# Side-chain substitutions in a minibinder against THEM4

The target is a bacterial acyl-coenzyme A thioesterase, THEM4.

Target sequence: MKMGDKLKDDGYCFVCGKSNPYGLGLEFKQTDHGVTASFCADRRFQGYKGIVHGGIIAALLDEASVKALLLRGIKAVTAEINLRFKNPLSVNEEAIVNADIVQSHGKLHVIRAEIVNSGSKVIAHSMAKLFRYDE

Starting binder sequence: GKVTAVEYSIDTYDDDGSYIVYLEIEFIIDDPNAADPSFTEMFPDVPKEDLDKVLKEARKIAKEQIKIHTEEYEKNN

The predicted pose of the binder on its target:
């Protein structure tokens, strides 16, 4: 009667929340093994001048990983994410975040995600471990 | 791309009374525009008394895979 009722999406996620006017507003679409979304981060999300903050890159990878499961009816939380930054992403540069389910067993789901720009240059990639929570 | 570094981890997760052991190896390459390749292996349904044996097996596999990818990389140079 308690813990499962505390984890709710109220539409205010700053990555994809439709009710959050300060968010990125990503719309994730299901793929054969995961999800994809296009995005373009403006100056509000910069770290150093003209460059998207690495924490925003991390949030995008994490949200894609969660969505890969959620769009398949699996509610999970991220326990670990291993992330590598390869190239900077410029403010106002169009990009795509993709996530794919790598392996699953019991409550554990392992998701690989990446962000690429329009030229297919890899911005960052991650491997995340998500745990399904019971309702 | 040329492998310039290798990072790996072996993690254990409690899954309702049994354990999952997870091996992940990342092969860091010198091509800045490509994703770094990885090797992963999951050992599911591990009883607590077998954890030490499975961890040892995972370490053995890690050493073997690192050697294989290092040799493959040198062969392609």

Every structure and binding outcome described here is a prediction from a model of the interface, not a measurement.

## 1. I28V

The substitution I28V, in the binder's second strand, is predicted to be neutral. Valine is one carbon smaller than isoleucine but still rests against target R84. Backbone hydrogen bonds from binder N33 and A34 to target V122 and K86, respectively, are lost without evident cost. The starting sequence remains the working design.

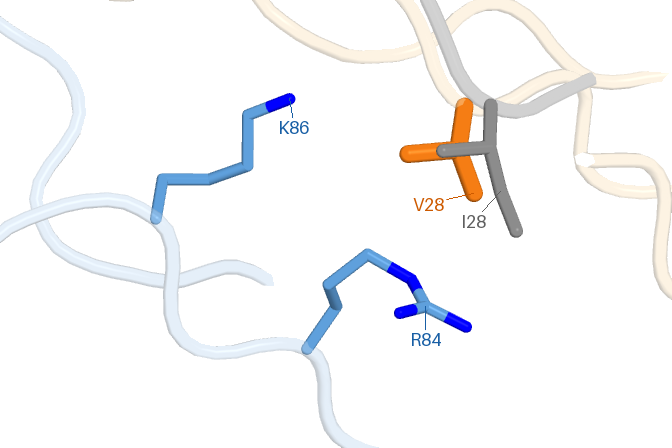
I28V is shown beside target R84 and K86, with the old side chain in gray, the new one in orange and target residues in blue. Throughout, dashed lines are the polar contacts of just the one model drawn; a bond that most other predictions lack is treated as absent in the text.

## 2. E26A

E26A, on the same strand, leaves predicted affinity about where it was. The glutamate lies along target R84 and forms a salt bridge with it, whereas alanine makes no lasting contact. Binder E7 also pairs with that arginine, which may make the second acid dispensable. The substitution is not kept.

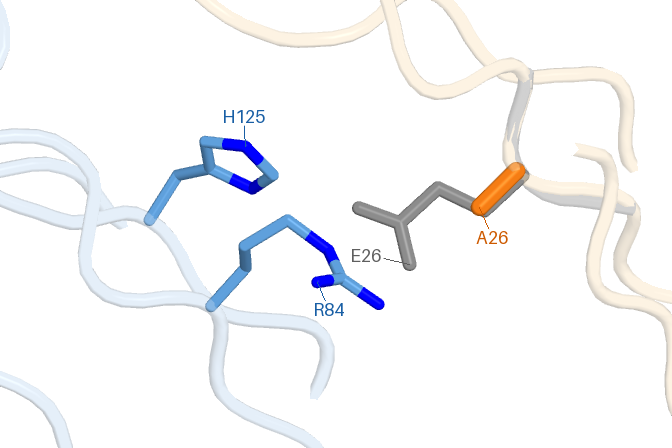
E26A is shown with target R84 and H125.

## 3. F27D

F27D, also in the second strand, is predicted to impair binding and is set aside. Neither residue engages the target steadily. Elsewhere, binder Y13 loses its packing against target E80, while binder D16 and D45 settle against target K107 and H105, respectively. These mixed shifts offer no clear explanation, although exchanging an aromatic ring for a charge that suits strands poorly may unsettle the binder's own fold.

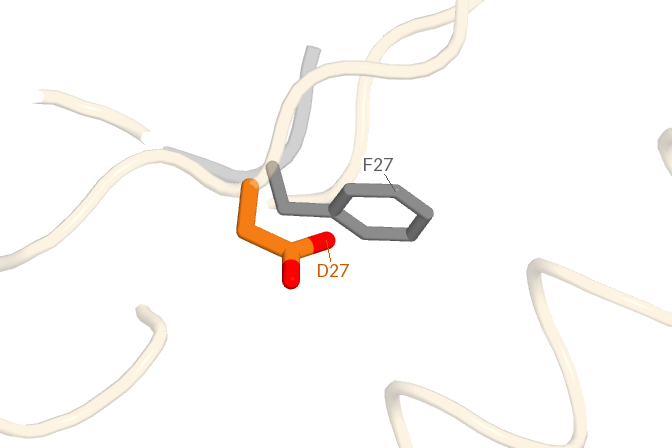
F27D is shown with no target residue near enough to be drawn.

## 4. I20Y

The second-strand substitution I20Y is predicted to be harmless, though no improvement. Tyrosine preserves isoleucine's contacts with target H105 and L108, reaches F131, and hydrogen bonds to the backbone of H105 and K107. Binder D15 also gains a salt bridge to target K107. However, binder Y13 loses packing against target E80 and L108, as does binder M42 against target H105. The larger ring seems to gain at its neighbors' expense, and the working design retains isoleucine.

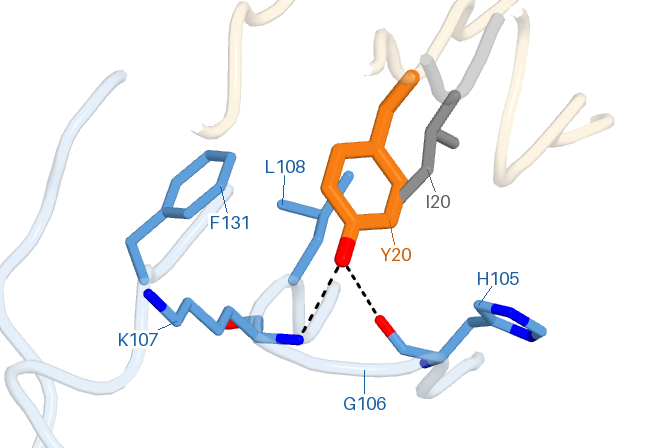
I20Y is shown among target H105, G106, K107, L108 and F131.

## 5. T40S

With T40S, in the binder's third strand, predicted affinity rises. Threonine only grazes target V102, Q103 and M127, and serine grazes just the first two, so the contacts do not account for the gain. Removing a methyl group while keeping the hydroxyl may let the strand sit more comfortably. T40S enters the working design.

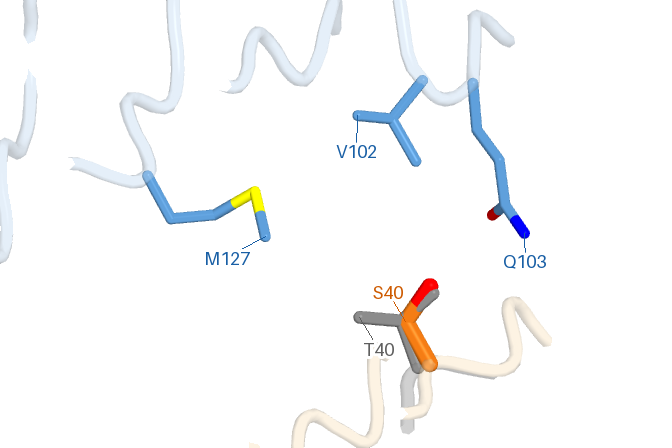
T40S is shown with target V102, Q103 and M127.

## 6. M42K

M42K, further along the third strand, is predicted to be strongly deleterious and is rejected. Methionine lies against target Q103 and H105. Lysine keeps the H105 contact and hydrogen bonds to the backbone of target S104, but gives up Q103, which binder Y22 now touches. Binder D15 also loses its hydrogen bond to target K107. The new polar bond apparently cannot replace the fit of methionine, and a partly buried charge may add to the cost.

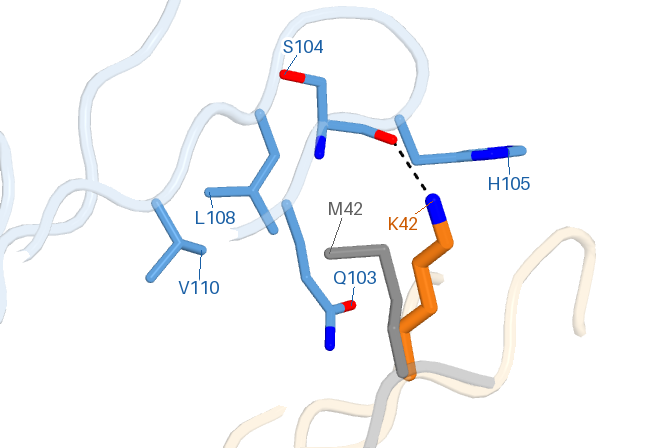
M42K is shown with target Q103, S104, H105, L108 and V110.

## 7. M42L

M42L, at the same position, is expected to hurt binding severely. The model no longer places the binder reliably, so leucine's contacts cannot be compared with those of methionine at target Q103 and H105. Since leucine is uncharged, charge alone cannot explain both results here. The site probably favors a side chain that is at once nonpolar, unbranched and flexible, and methionine stays.

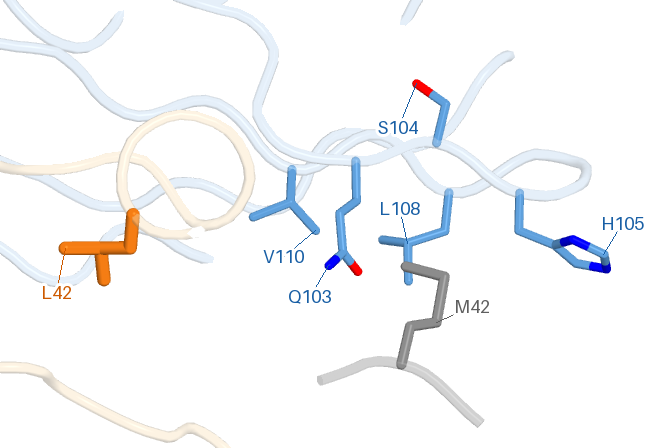
M42L is laid onto the earlier design's pose, beside target Q103, S104, H105, L108 and V110.

## 8. D15E

In the binder's first strand, D15E is predicted to be neutral. Glutamate maintains aspartate's hydrogen bond to the backbone of target K107, and its longer chain also leans on that lysine. Either acid appears able to serve, and the working design is unchanged.

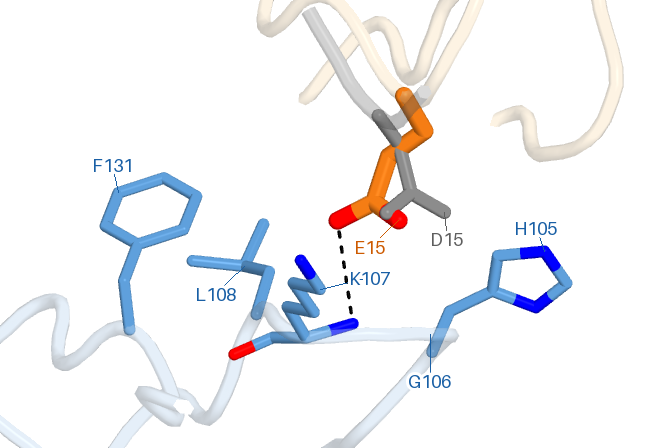
D15E is shown with target H105, G106, K107, L108 and F131.

## 9. E41A

E41A, in the third strand, is expected neither to help nor to hurt, and is not adopted. Glutamate and alanine both merely brush target Q103, which suggests that the acidic group contributes little to the interface.

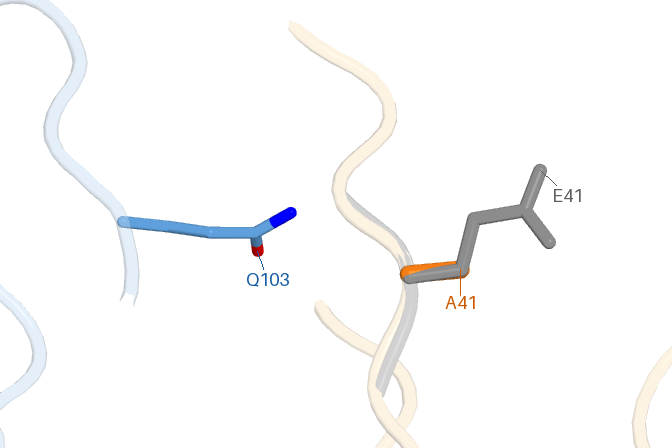
E41A is shown next to target Q103.

## 10. D14E

Predicted affinity holds roughly steady with D14E, in the first strand. Aspartate has a marginal contact with target K107, while glutamate has no persistent partner. Neighboring binder D15 also loses its hydrogen bond to the K107 backbone, so that bond alone seems not to be essential. Aspartate is retained.

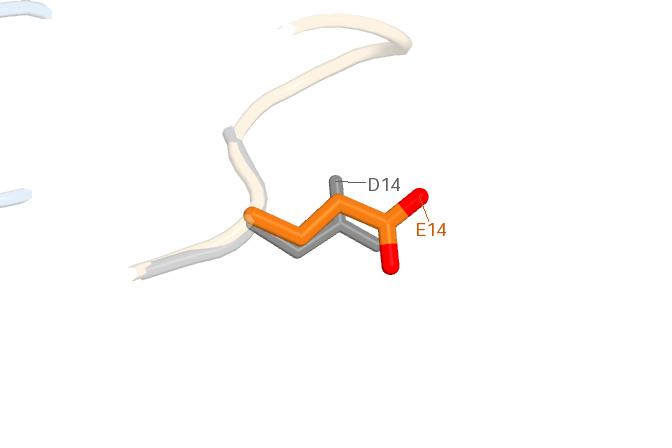
D14E is shown without target residues, none being close enough to draw.

## 11. D15Y

D15Y is predicted to be harmful and is discarded. The tyrosine spreads over the target loop at H105, G106 and K107, but the hydrogen bond to the K107 backbone disappears. Because that bond is lost without penalty in trial 10, it is unlikely to be the whole explanation. Given that glutamate is tolerated here, a negative charge near the lysine may suit this site better than a bulky ring.

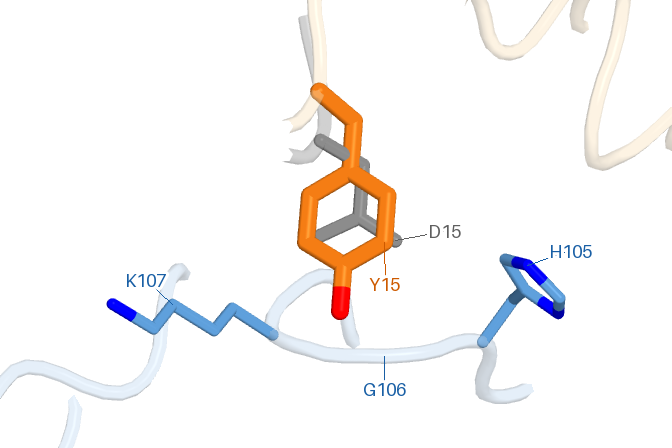
D15Y is shown with target H105, G106 and K107.

## 12. Y22N

With Y22N, in the second strand, predicted affinity falls sharply. Tyrosine sits against target V110 and K129, whereas the asparagine variant has no dependable modeled placement. A short polar amide probably cannot cover the valine and the hydrocarbon stem of the lysine as a ring does. The working design keeps tyrosine.

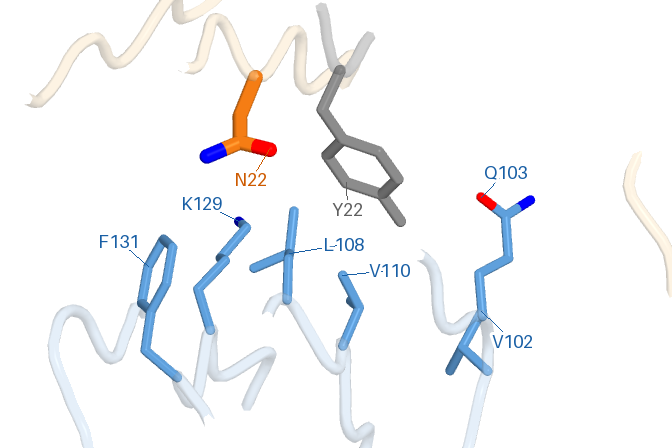
Y22N is laid onto the earlier design's pose, among target V102, Q103, L108, V110, K129 and F131.

## 13. Y22F

Y22F is predicted to leave binding essentially unchanged. Phenylalanine lacks the hydroxyl but meets target V110 and K129 just as tyrosine does. Read alongside the asparagine result, this points to the ring as the useful part of the residue. The substitution is not carried forward.

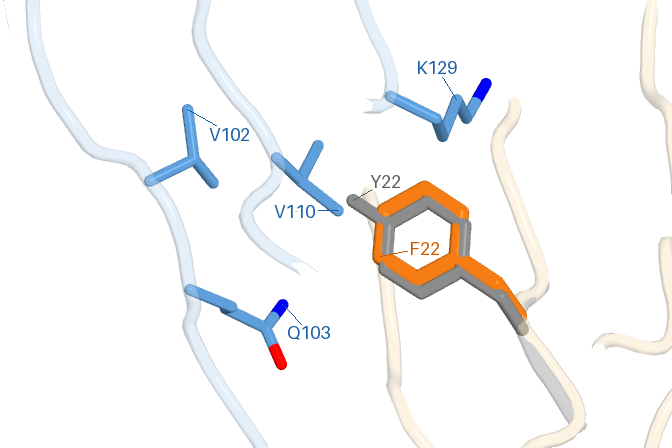
Y22F is shown with target V102, Q103, V110 and K129.

## 14. F39Y

The third-strand substitution F39Y is predicted to be neutral. Neither ring makes sustained contact with the target, so the added hydroxyl presumably has nothing there to engage. Phenylalanine remains in place.

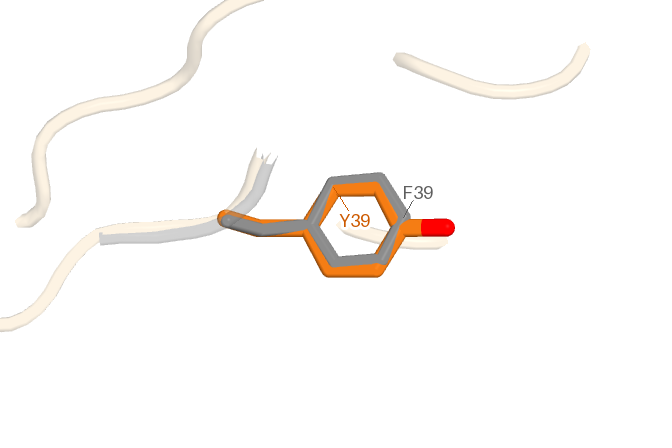
F39Y is shown with no target residue within drawing distance.

## 15. I20P

I20P is predicted to impair binding greatly and is rejected. Isoleucine nestles against target H105 and L108, but the proline variant cannot be positioned with confidence. Proline lacks a backbone amide hydrogen and restricts backbone geometry. As the much larger tyrosine is tolerated here, distortion of the second strand is a plausible cause.

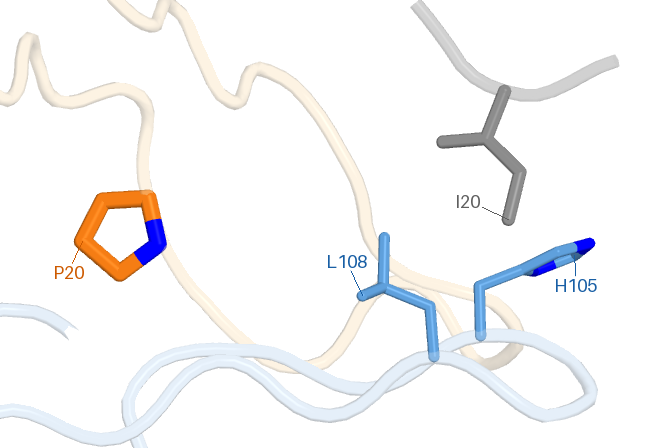
I20P is laid onto the earlier design's pose, next to target H105 and L108.

## 16. S38F

S38F, in the third strand, is predicted to improve binding. Serine scarcely reaches target R112 and M127, whereas phenylalanine presses against both and against V102. The ring probably covers a nonpolar patch formed by the valine, the methionine and the arginine's stem. Nearby gains may also contribute: binder Y22 now touches target Q103, binder S40 hydrogen bonds to that glutamine, and binder M42 contacts target L108. S38F joins T40S in the working design.

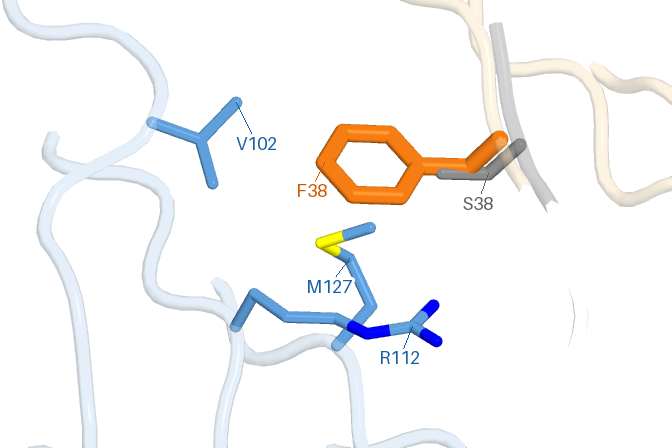
S38F is shown with target V102, R112 and M127.

## 17. Y13S

Y13S, in the first strand, is predicted to be very harmful and is not kept. Tyrosine hydrogen bonds to target E80 while its ring lies against target L108 and F131. The serine variant yields no reliable arrangement of the complex. Serine is probably too short for either role, although this trial cannot separate the two.

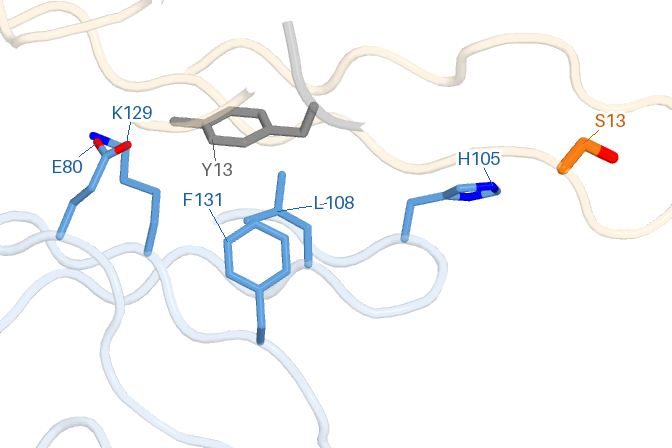
Y13S is laid onto the earlier design's pose, among target E80, H105, L108, K129 and F131.

## The resulting design and the target's preferences

The best design carries T40S and S38F. It is predicted to bind far better than the starting sequence, and its interface is modeled with confidence.

Final binder sequence: GKVTAVEYSIDTYDDDGSYIVYLEIEFIIDDPNAADPFFSEMFPDVPKEDLDKVLKEARKIAKEQIKIHTEEYEKNN

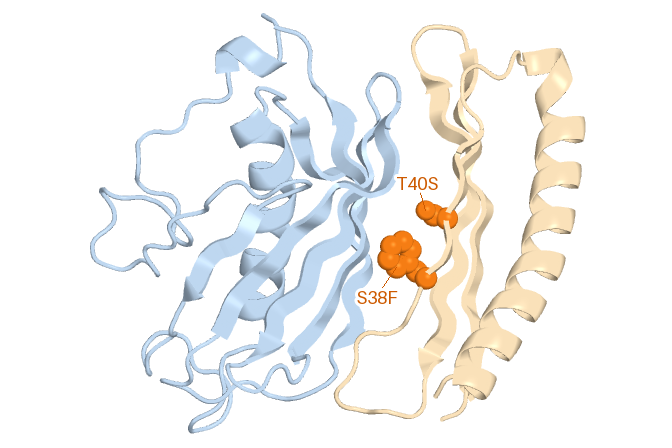
The whole final complex is shown with the target in pale blue, the binder in pale orange and the side chains changed by S38F and T40S as orange spheres.

The predictions favor a binder whose strands cover the target's exposed strand surface with aromatic and nonpolar side chains. On the binder, position 13 favors tyrosine, which reaches target E80, L108 and F131. Position 22 favors a ring, tyrosine or phenylalanine, over target V110 and K129, and position 38 favors phenylalanine against target V102, R112 and M127. Methionine is preferred at position 42, beside target Q103, H105 and L108, and serine is preferred to threonine at position 40. Position 20 accepts isoleucine or tyrosine.

The polar contacts tested appear more forgiving. Binder position 15 takes either acid near target K107, and the substitutions tried at binder positions 14, 26, 28, 39 and 41 make little predicted difference. The salt bridges from binder E7, D16, E24 and D36 to target R84, K107, K129 and K86, respectively, suggest that acids suit this basic surface, but those positions are untested.

The predictions disfavor small polar residues in place of the binder's rings at 13 and 22, lysine or leucine at 42, proline at 20, tyrosine at 15, and aspartate at 27, even though that position has no steady contact with the target. Added bulk is favored where it reaches poorly covered nonpolar surface and leaves neighboring contacts intact.